Q: The target is the Rieske (2Fe-2S) protein from Desulfuromonadia: MEKHPQTRRTFITTLAMLLASGGVLVRYLLPRTSRERRVLVRADITDIPVNGALVFKTERVALMRTENRFSALSLVCTHLGCTVNVTENSLACPCHGSIFDRQGAVIKGPAGRALSRLEWTEQDGIITVYRS

The starting binder is a nanobody, numbered sequentially along its chain: QVQLQESGGGLVQPGGSLRLSCAASGSLASDNRMGWYRQTPGNQRELVATITTGGITNYADSLKGRFTISRENAENTVYLQMNSLKPEDTAIYYCKYLNYPTELLIEAYWGQGTQVTVSS

Modelled complex:
């Protein structure tokens, strides 16, 4: 390892320092990417009916509750994107008659896929639902 | 379906006044709750005022006395009178409509928002 010691070592170390400096520069000068989750809705858990739902019609989101278990469903029908209506026992698309259960699984077509489940978090009794 | 049409926002000088309107249309409940919320960039939407069909009002404590909510039930329209406006009142103001189809369902509707800007 002594045959090309200083010219090659100097090149490699200079390249390494440029890459490290570029990495630091990118980290500090370029904005962090927009992988930040966009908030769709927030709700107090006390506003979600037990064994019921809080429905955000404008955002097309439903917060479903069973006891103290929560889930967030997109109300965009997986057939052709109509807004799904929430009832006490199911979710029904008015456009072509698709029906989904309270977990978003298909009961009756023509929709062939479950409703999208949205990410959500809870902090201090507030549920925040994010765009998928 | 409920649609909300907001109006009355705009640019105003400090100390000025604006009146926001929100007209609800569509499949409206006879007993409902309407209100106004506002949001600045990077912050959560905050309550401004609510009003029931029966006229019971609720205000954010910091805004009481300067802002007045009212409604016209025959037109399903809610108003927010904003007086003595300050630069910190600059925000997007959102109308909210709450419907109660059953005891197990609450349906919330938001308007698109109207910008209020109080220039220094």

All structures and outcomes here are predictions, with no measured affinities behind them.

What happens with tryptophan in place of Glu107, in the binder's CDR3 loop?

A: Glu107 lies against the target's Val55 and Lys57. The variant ranks far lower than the starting design, which remains the reference. No reliable binding pose emerges, perhaps because the bulky ring fits poorly and removes a negative charge beside the lysine.

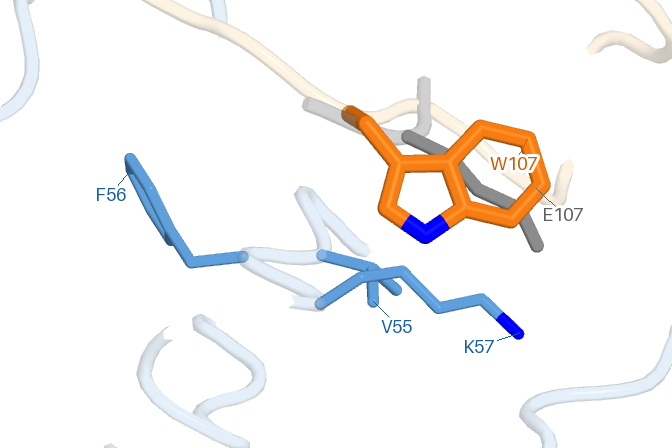
Tryptophan in place of Glu107 near target Val55, Phe56 and Lys57, with the old side chain gray, the new one orange and the target blue. Each close-up shows one of several predicted models, with close polar atoms joined by dashes; some don't hold up in repeat predictions, and the text doesn't count them.

Q: And lysine in place of Thr102?

A: This CDR3 threonine touches and hydrogen-bonds to the target's Glu88. The edit is predicted to be harmless but no improvement, so the reference stays. Lys102 finds no lasting partner. The binder's Arg33 and Lys96 gain salt bridges to target Asp47, while CDR3 loses contacts with target Lys57, Thr87 and Glu88. These changes may cancel out.

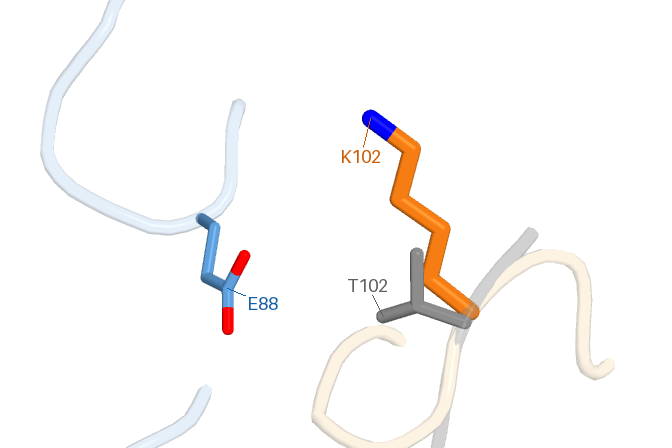
Lysine in place of Thr102, with target Glu88.

Q: What about serine in place of Leu104, proline in place of Leu105 and methionine in place of Tyr109, all in CDR3?

A: Leu104 pairs its backbone with target Ala53 and touches Glu88. Leu105 rests on target Ala53, Val86 and Thr87, and Tyr109 on Lys57. Predicted affinity is much lower, and the edits are dropped. The variant cannot be placed with confidence. Proline might distort the backbone pairing, but no edit can be singled out.

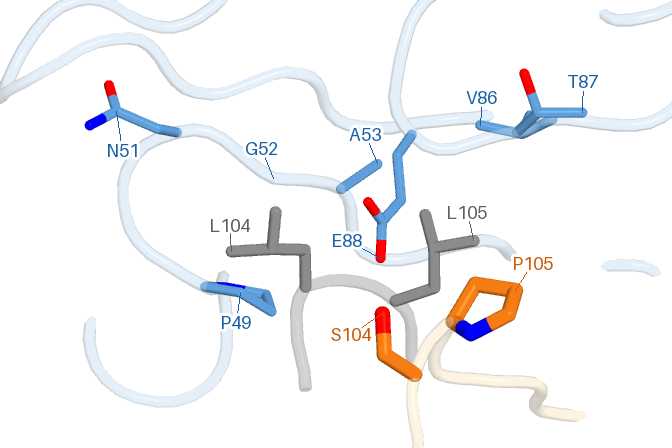
Serine in place of Leu104 and proline in place of Leu105, overlaid on the reference pose near target Ala53, Val86 and Glu88.

Q: How does valine in place of Leu105 fare?

A: From that spot against target Ala53, Val86 and Thr87, the edit is predicted to be helpful, and this variant becomes the reference. Val105 touches only Val86, so added contact does not explain the gain. Valine's branched side chain favors an extended backbone, which may suit a loop running alongside a target strand.

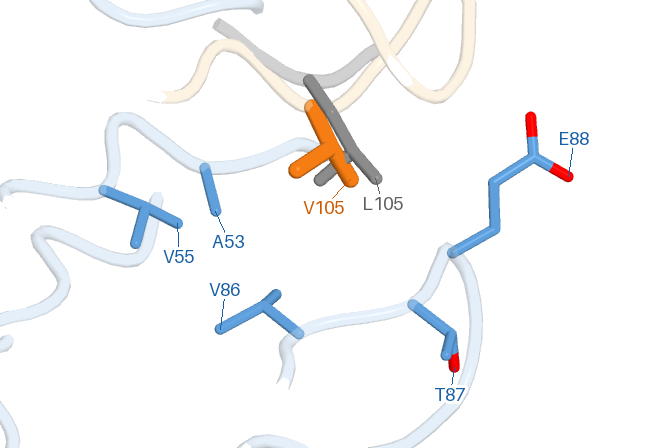
Valine in place of Leu105, near target Ala53, Val86 and Thr87.

Q: What does asparagine in place of Leu104 do?

A: Leu104 still pairs with target Ala53 and leans on Glu88. The variant ranks lower and is set aside. Asn104 keeps both contacts, touches target Gly52 and hydrogen-bonds to the backbones of Asn51 and Glu88. Those bonds may not repay the cost of taking a polar amide out of water.

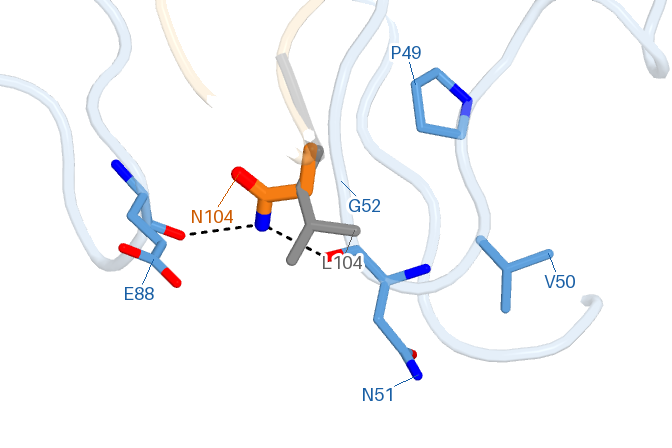
Asparagine in place of Leu104, near target Asn51, Gly52 and Glu88.

Q: Suppose we have alanine in place of Thr102 and proline in place of Tyr109?

A: In the reference, Thr102 touches target Glu88 and Tyr109 touches Lys57. The pair is predicted to be very harmful and is not kept. The binding pose is uncertain. Alanine removes a hydroxyl, while proline removes an aromatic ring and constrains the backbone; either edit could be responsible.

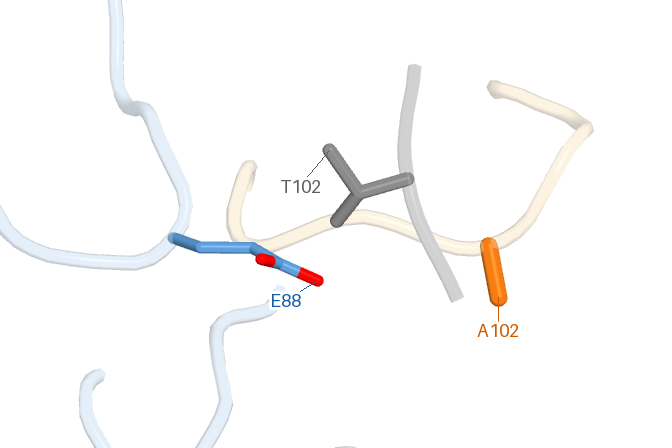
Alanine in place of Thr102, overlaid on the reference pose beside target Glu88.

Q: And glutamine in place of Leu104?

A: This again replaces the leucine that meets target Ala53 and Glu88. Predicted affinity is far lower, leaving the reference unchanged. Gln104 retains the backbone pairing with Ala53 but loses the Glu88 contact. Together with asparagine, this suggests that the position prefers a nonpolar side chain.

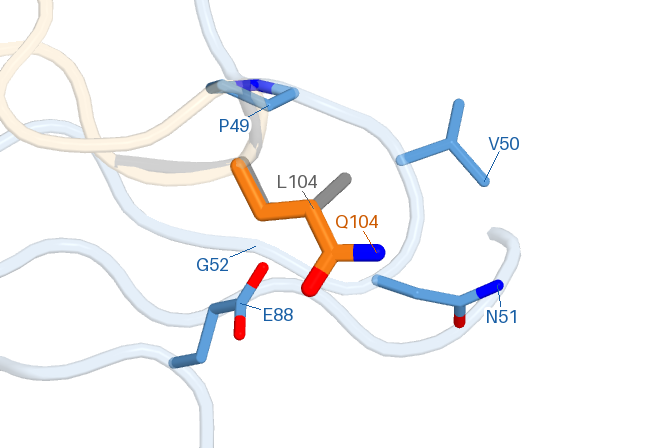
Glutamine in place of Leu104, near target Asn51, Gly52 and Glu88.

Q: What comes of serine in place of Val105?

A: Val105 sits against the target's Val86. The variant ranks much lower, so valine stays. No dependable pose is found, plausibly because a small polar side chain covers that hydrophobic spot poorly.

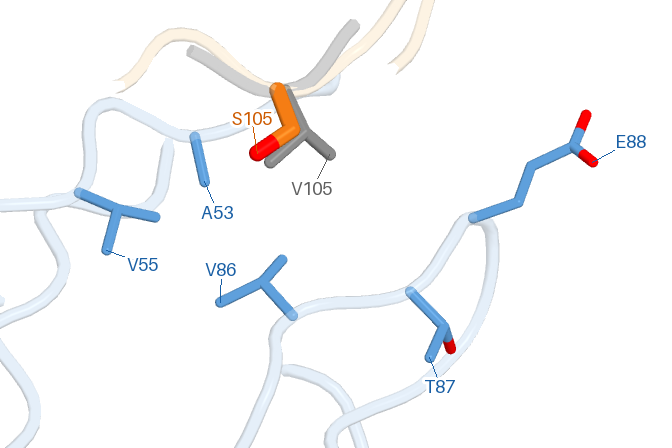
Serine in place of Val105, near target Ala53, Val55 and Val86.

Q: What about lysine in place of Val105?

A: The contact at stake is again target Val86. This edit is predicted to be strongly harmful and is discarded. The binder's placement is unresolved. Lysine brings length and charge where a compact hydrophobic group seems to fit best.

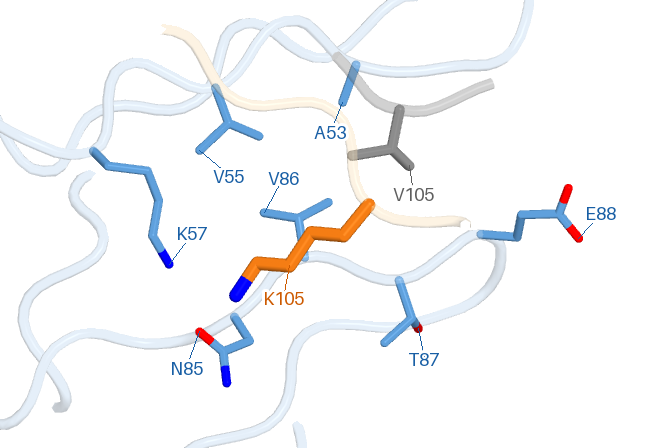
Lysine in place of Val105, overlaid on the reference pose near target Val55, Val86 and Glu88.

Q: How about aspartate in place of Glu107 with valine in place of Ala108?

A: Glu107 touches target Val55 and Lys57. Its CDR3 neighbor Ala108 forms backbone hydrogen bonds with both and contacts Phe56. Predicted affinity is higher, and both edits enter the reference. Asp107 touches only Lys57, while Val108 keeps alanine's contacts. In the framework, Gln44 gains contact with target Arg42 and Trp110 a backbone hydrogen bond to Thr58, although Thr102 largely slips off Glu88. A shorter acid may suit the lysine, or valine may favor strand pairing; their effects are not separated.

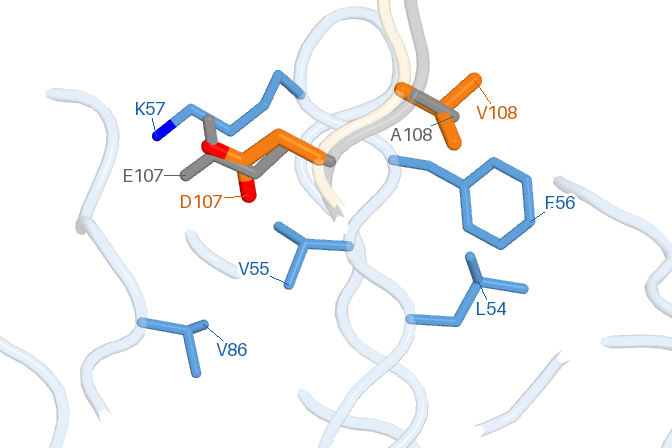
Aspartate in place of Glu107 and valine in place of Ala108, near target Val55, Phe56 and Lys57.

Q: What follows from arginine in place of Leu104, tyrosine in place of Val105 and leucine in place of Ile106?

A: Leu104 meets target Ala53 and Glu88, and Val105 meets Val86. Ile106, also in CDR3, nestles against target Pro49 and Leu54 and pairs its backbone with Ala53 and Val55. The variant ranks far lower and is dropped. It has no trustworthy pose. Charge, bulk and altered branching arrive together, and any could upset this stretch.

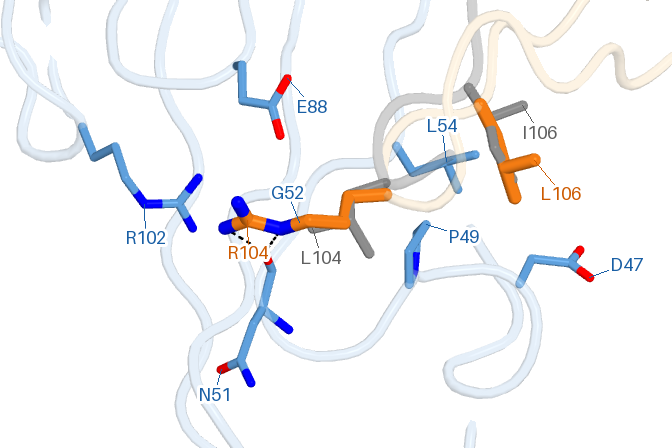
Arginine in place of Leu104 and leucine in place of Ile106, near target Pro49, Leu54 and Glu88.

Q: And serine in place of Thr102 with asparagine in place of Ile106?

A: Thr102 now only grazes target Glu88, whereas Ile106 holds its contacts with Pro49, Leu54 and the strand backbone. Predicted affinity is much lower, so the reference stands. No clear pose emerges. Losing isoleucine's hydrophobic contact is a plausible cause, though serine may contribute.

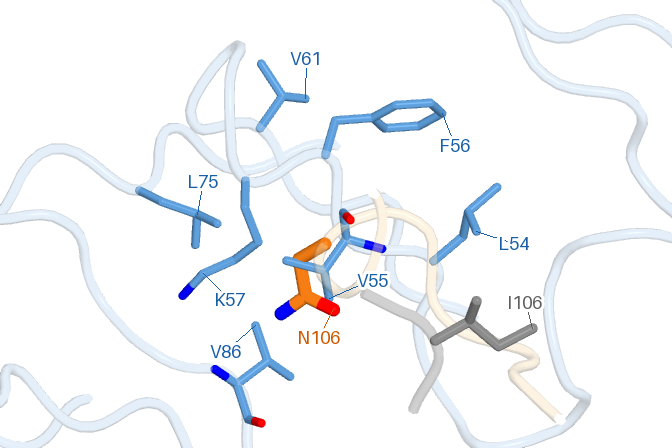
Asparagine in place of Ile106, overlaid on the reference pose near target Leu54, Val55 and Phe56.

Q: What does phenylalanine in place of Leu104 bring?

A: The leucine's partners remain target Ala53 and Glu88. This variant ranks higher and becomes the reference. Phe104 keeps only the Ala53 backbone pairing, so the contacts do not explain the gain, though it fits a preference for nonpolar side chains.

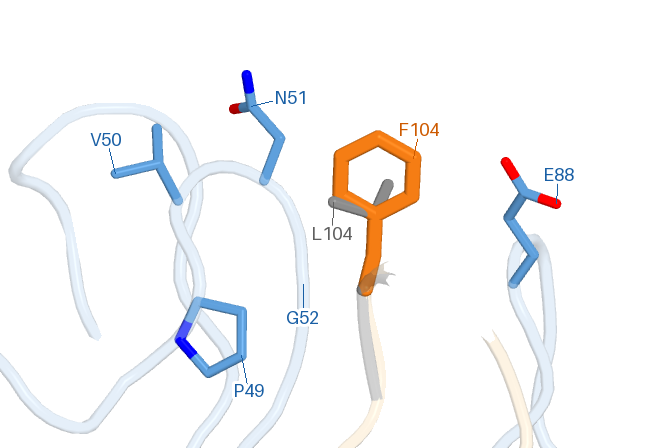
Phenylalanine in place of Leu104, near target Pro49, Gly52 and Glu88.

Q: What about serine in place of Thr102, leucine in place of Phe104 and alanine in place of Val108?

A: Thr102 brushes target Glu88, Phe104 pairs with Ala53, and Val108 pairs with Val55 and Lys57 while touching Phe56. The combination is predicted to be very harmful and is not kept. Ser102 hydrogen-bonds to Glu88, Leu104 touches it, and Val105 gains contact with target Thr87 and Glu88, but Ala108 loses Phe56. That loss may matter, yet the contacts do not readily explain so large a drop.

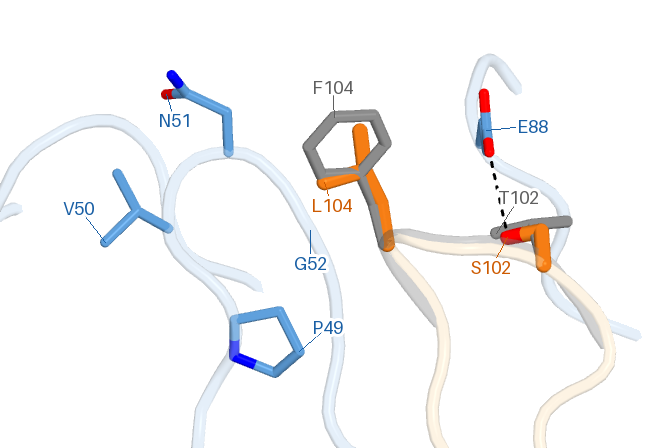
Serine in place of Thr102 and leucine in place of Phe104, near target Gly52 and Glu88.

Q: And isoleucine in place of Glu103, leucine in place of Phe104 and alanine in place of Val108?

A: Glu103, in CDR3, has no lasting target contact. Phe104 pairs with target Ala53, and Val108 meets Val55, Phe56 and Lys57. Predicted affinity is far higher, and this becomes the reference. The backbones of Ile103 and Leu104 hydrogen-bond to target Glu88. Ala108 touches Leu54 and Phe56 and still pairs with Val55, but no longer with Lys57. Framework Tyr37 gains a hydrogen bond to target Asp44 and Gln44 reaches Ile126, while Tyr109 loses Lys57 and Trp110 loses Thr58.

The previous variant shares the edits at 104 and 108, so the gap between them comes from positions 102 and 103. Removing an acid near target Glu88 may relieve repulsion, though that edit never appears alone.

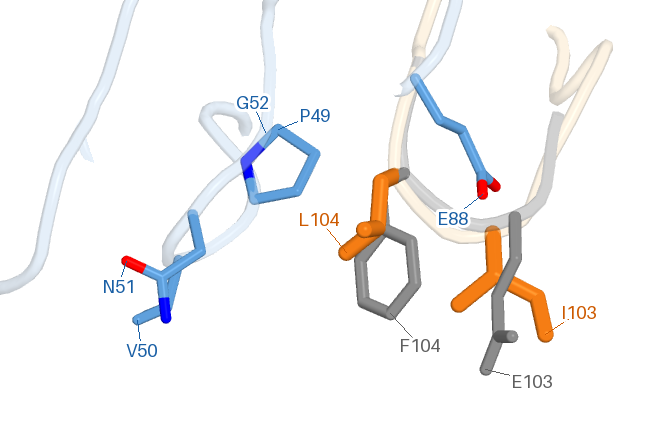
Isoleucine in place of Glu103 and leucine in place of Phe104, near target Gly52 and Glu88.

Q: Which design is best overall?

A: That last variant ranks far higher than the start, with a confidently predicted interface. It carries isoleucine in place of Glu103, valine in place of Leu105 and aspartate in place of Glu107: QVQLQESGGGLVQPGGSLRLSCAASGSLASDNRMGWYRQTPGNQRELVATITTGGITNYADSLKGRFTISRENAENTVYLQMNSLKPEDTAIYYCKYLNYPTILVIDAYWGQGTQVTVSS

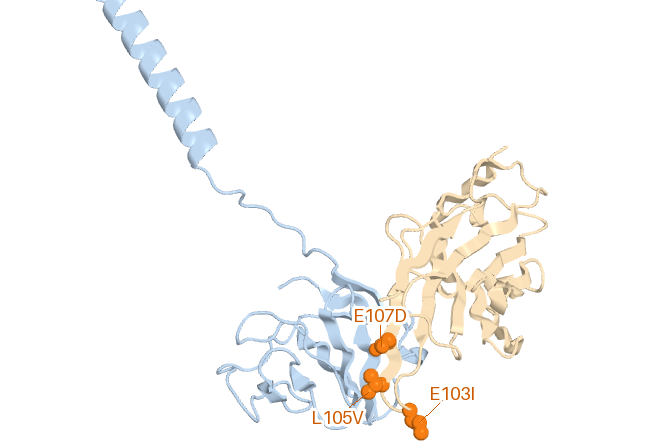
The final complex, with the target pale blue, the binder pale orange and side chains that differ from the start as orange spheres.

Q: What does this target want from a binder?

A: The predictions favor a CDR3 whose backbone pairs with target Ala53 and Val55. Its side chains are best kept nonpolar in the middle: leucine or phenylalanine at 104, compact valine at 105 against target Val86, isoleucine at 106 against Pro49 and Leu54, and alanine or valine at 108 against Phe56.

In the best model, binder Asp107 forms a salt bridge with target Lys57, while Thr102 and the backbones of Ile103 and Leu104 hold Glu88. Further support comes from binder Lys96 at target Asp47, Tyr37 at Asp44, and Gln44 and Trp110 at Arg42.

The predictions disfavor polar amides at 104, serine or lysine at 105, and tryptophan at 107. Prolines in this loop, replacements for Ile106 and serine at 102 also look risky, though they appear only alongside other edits.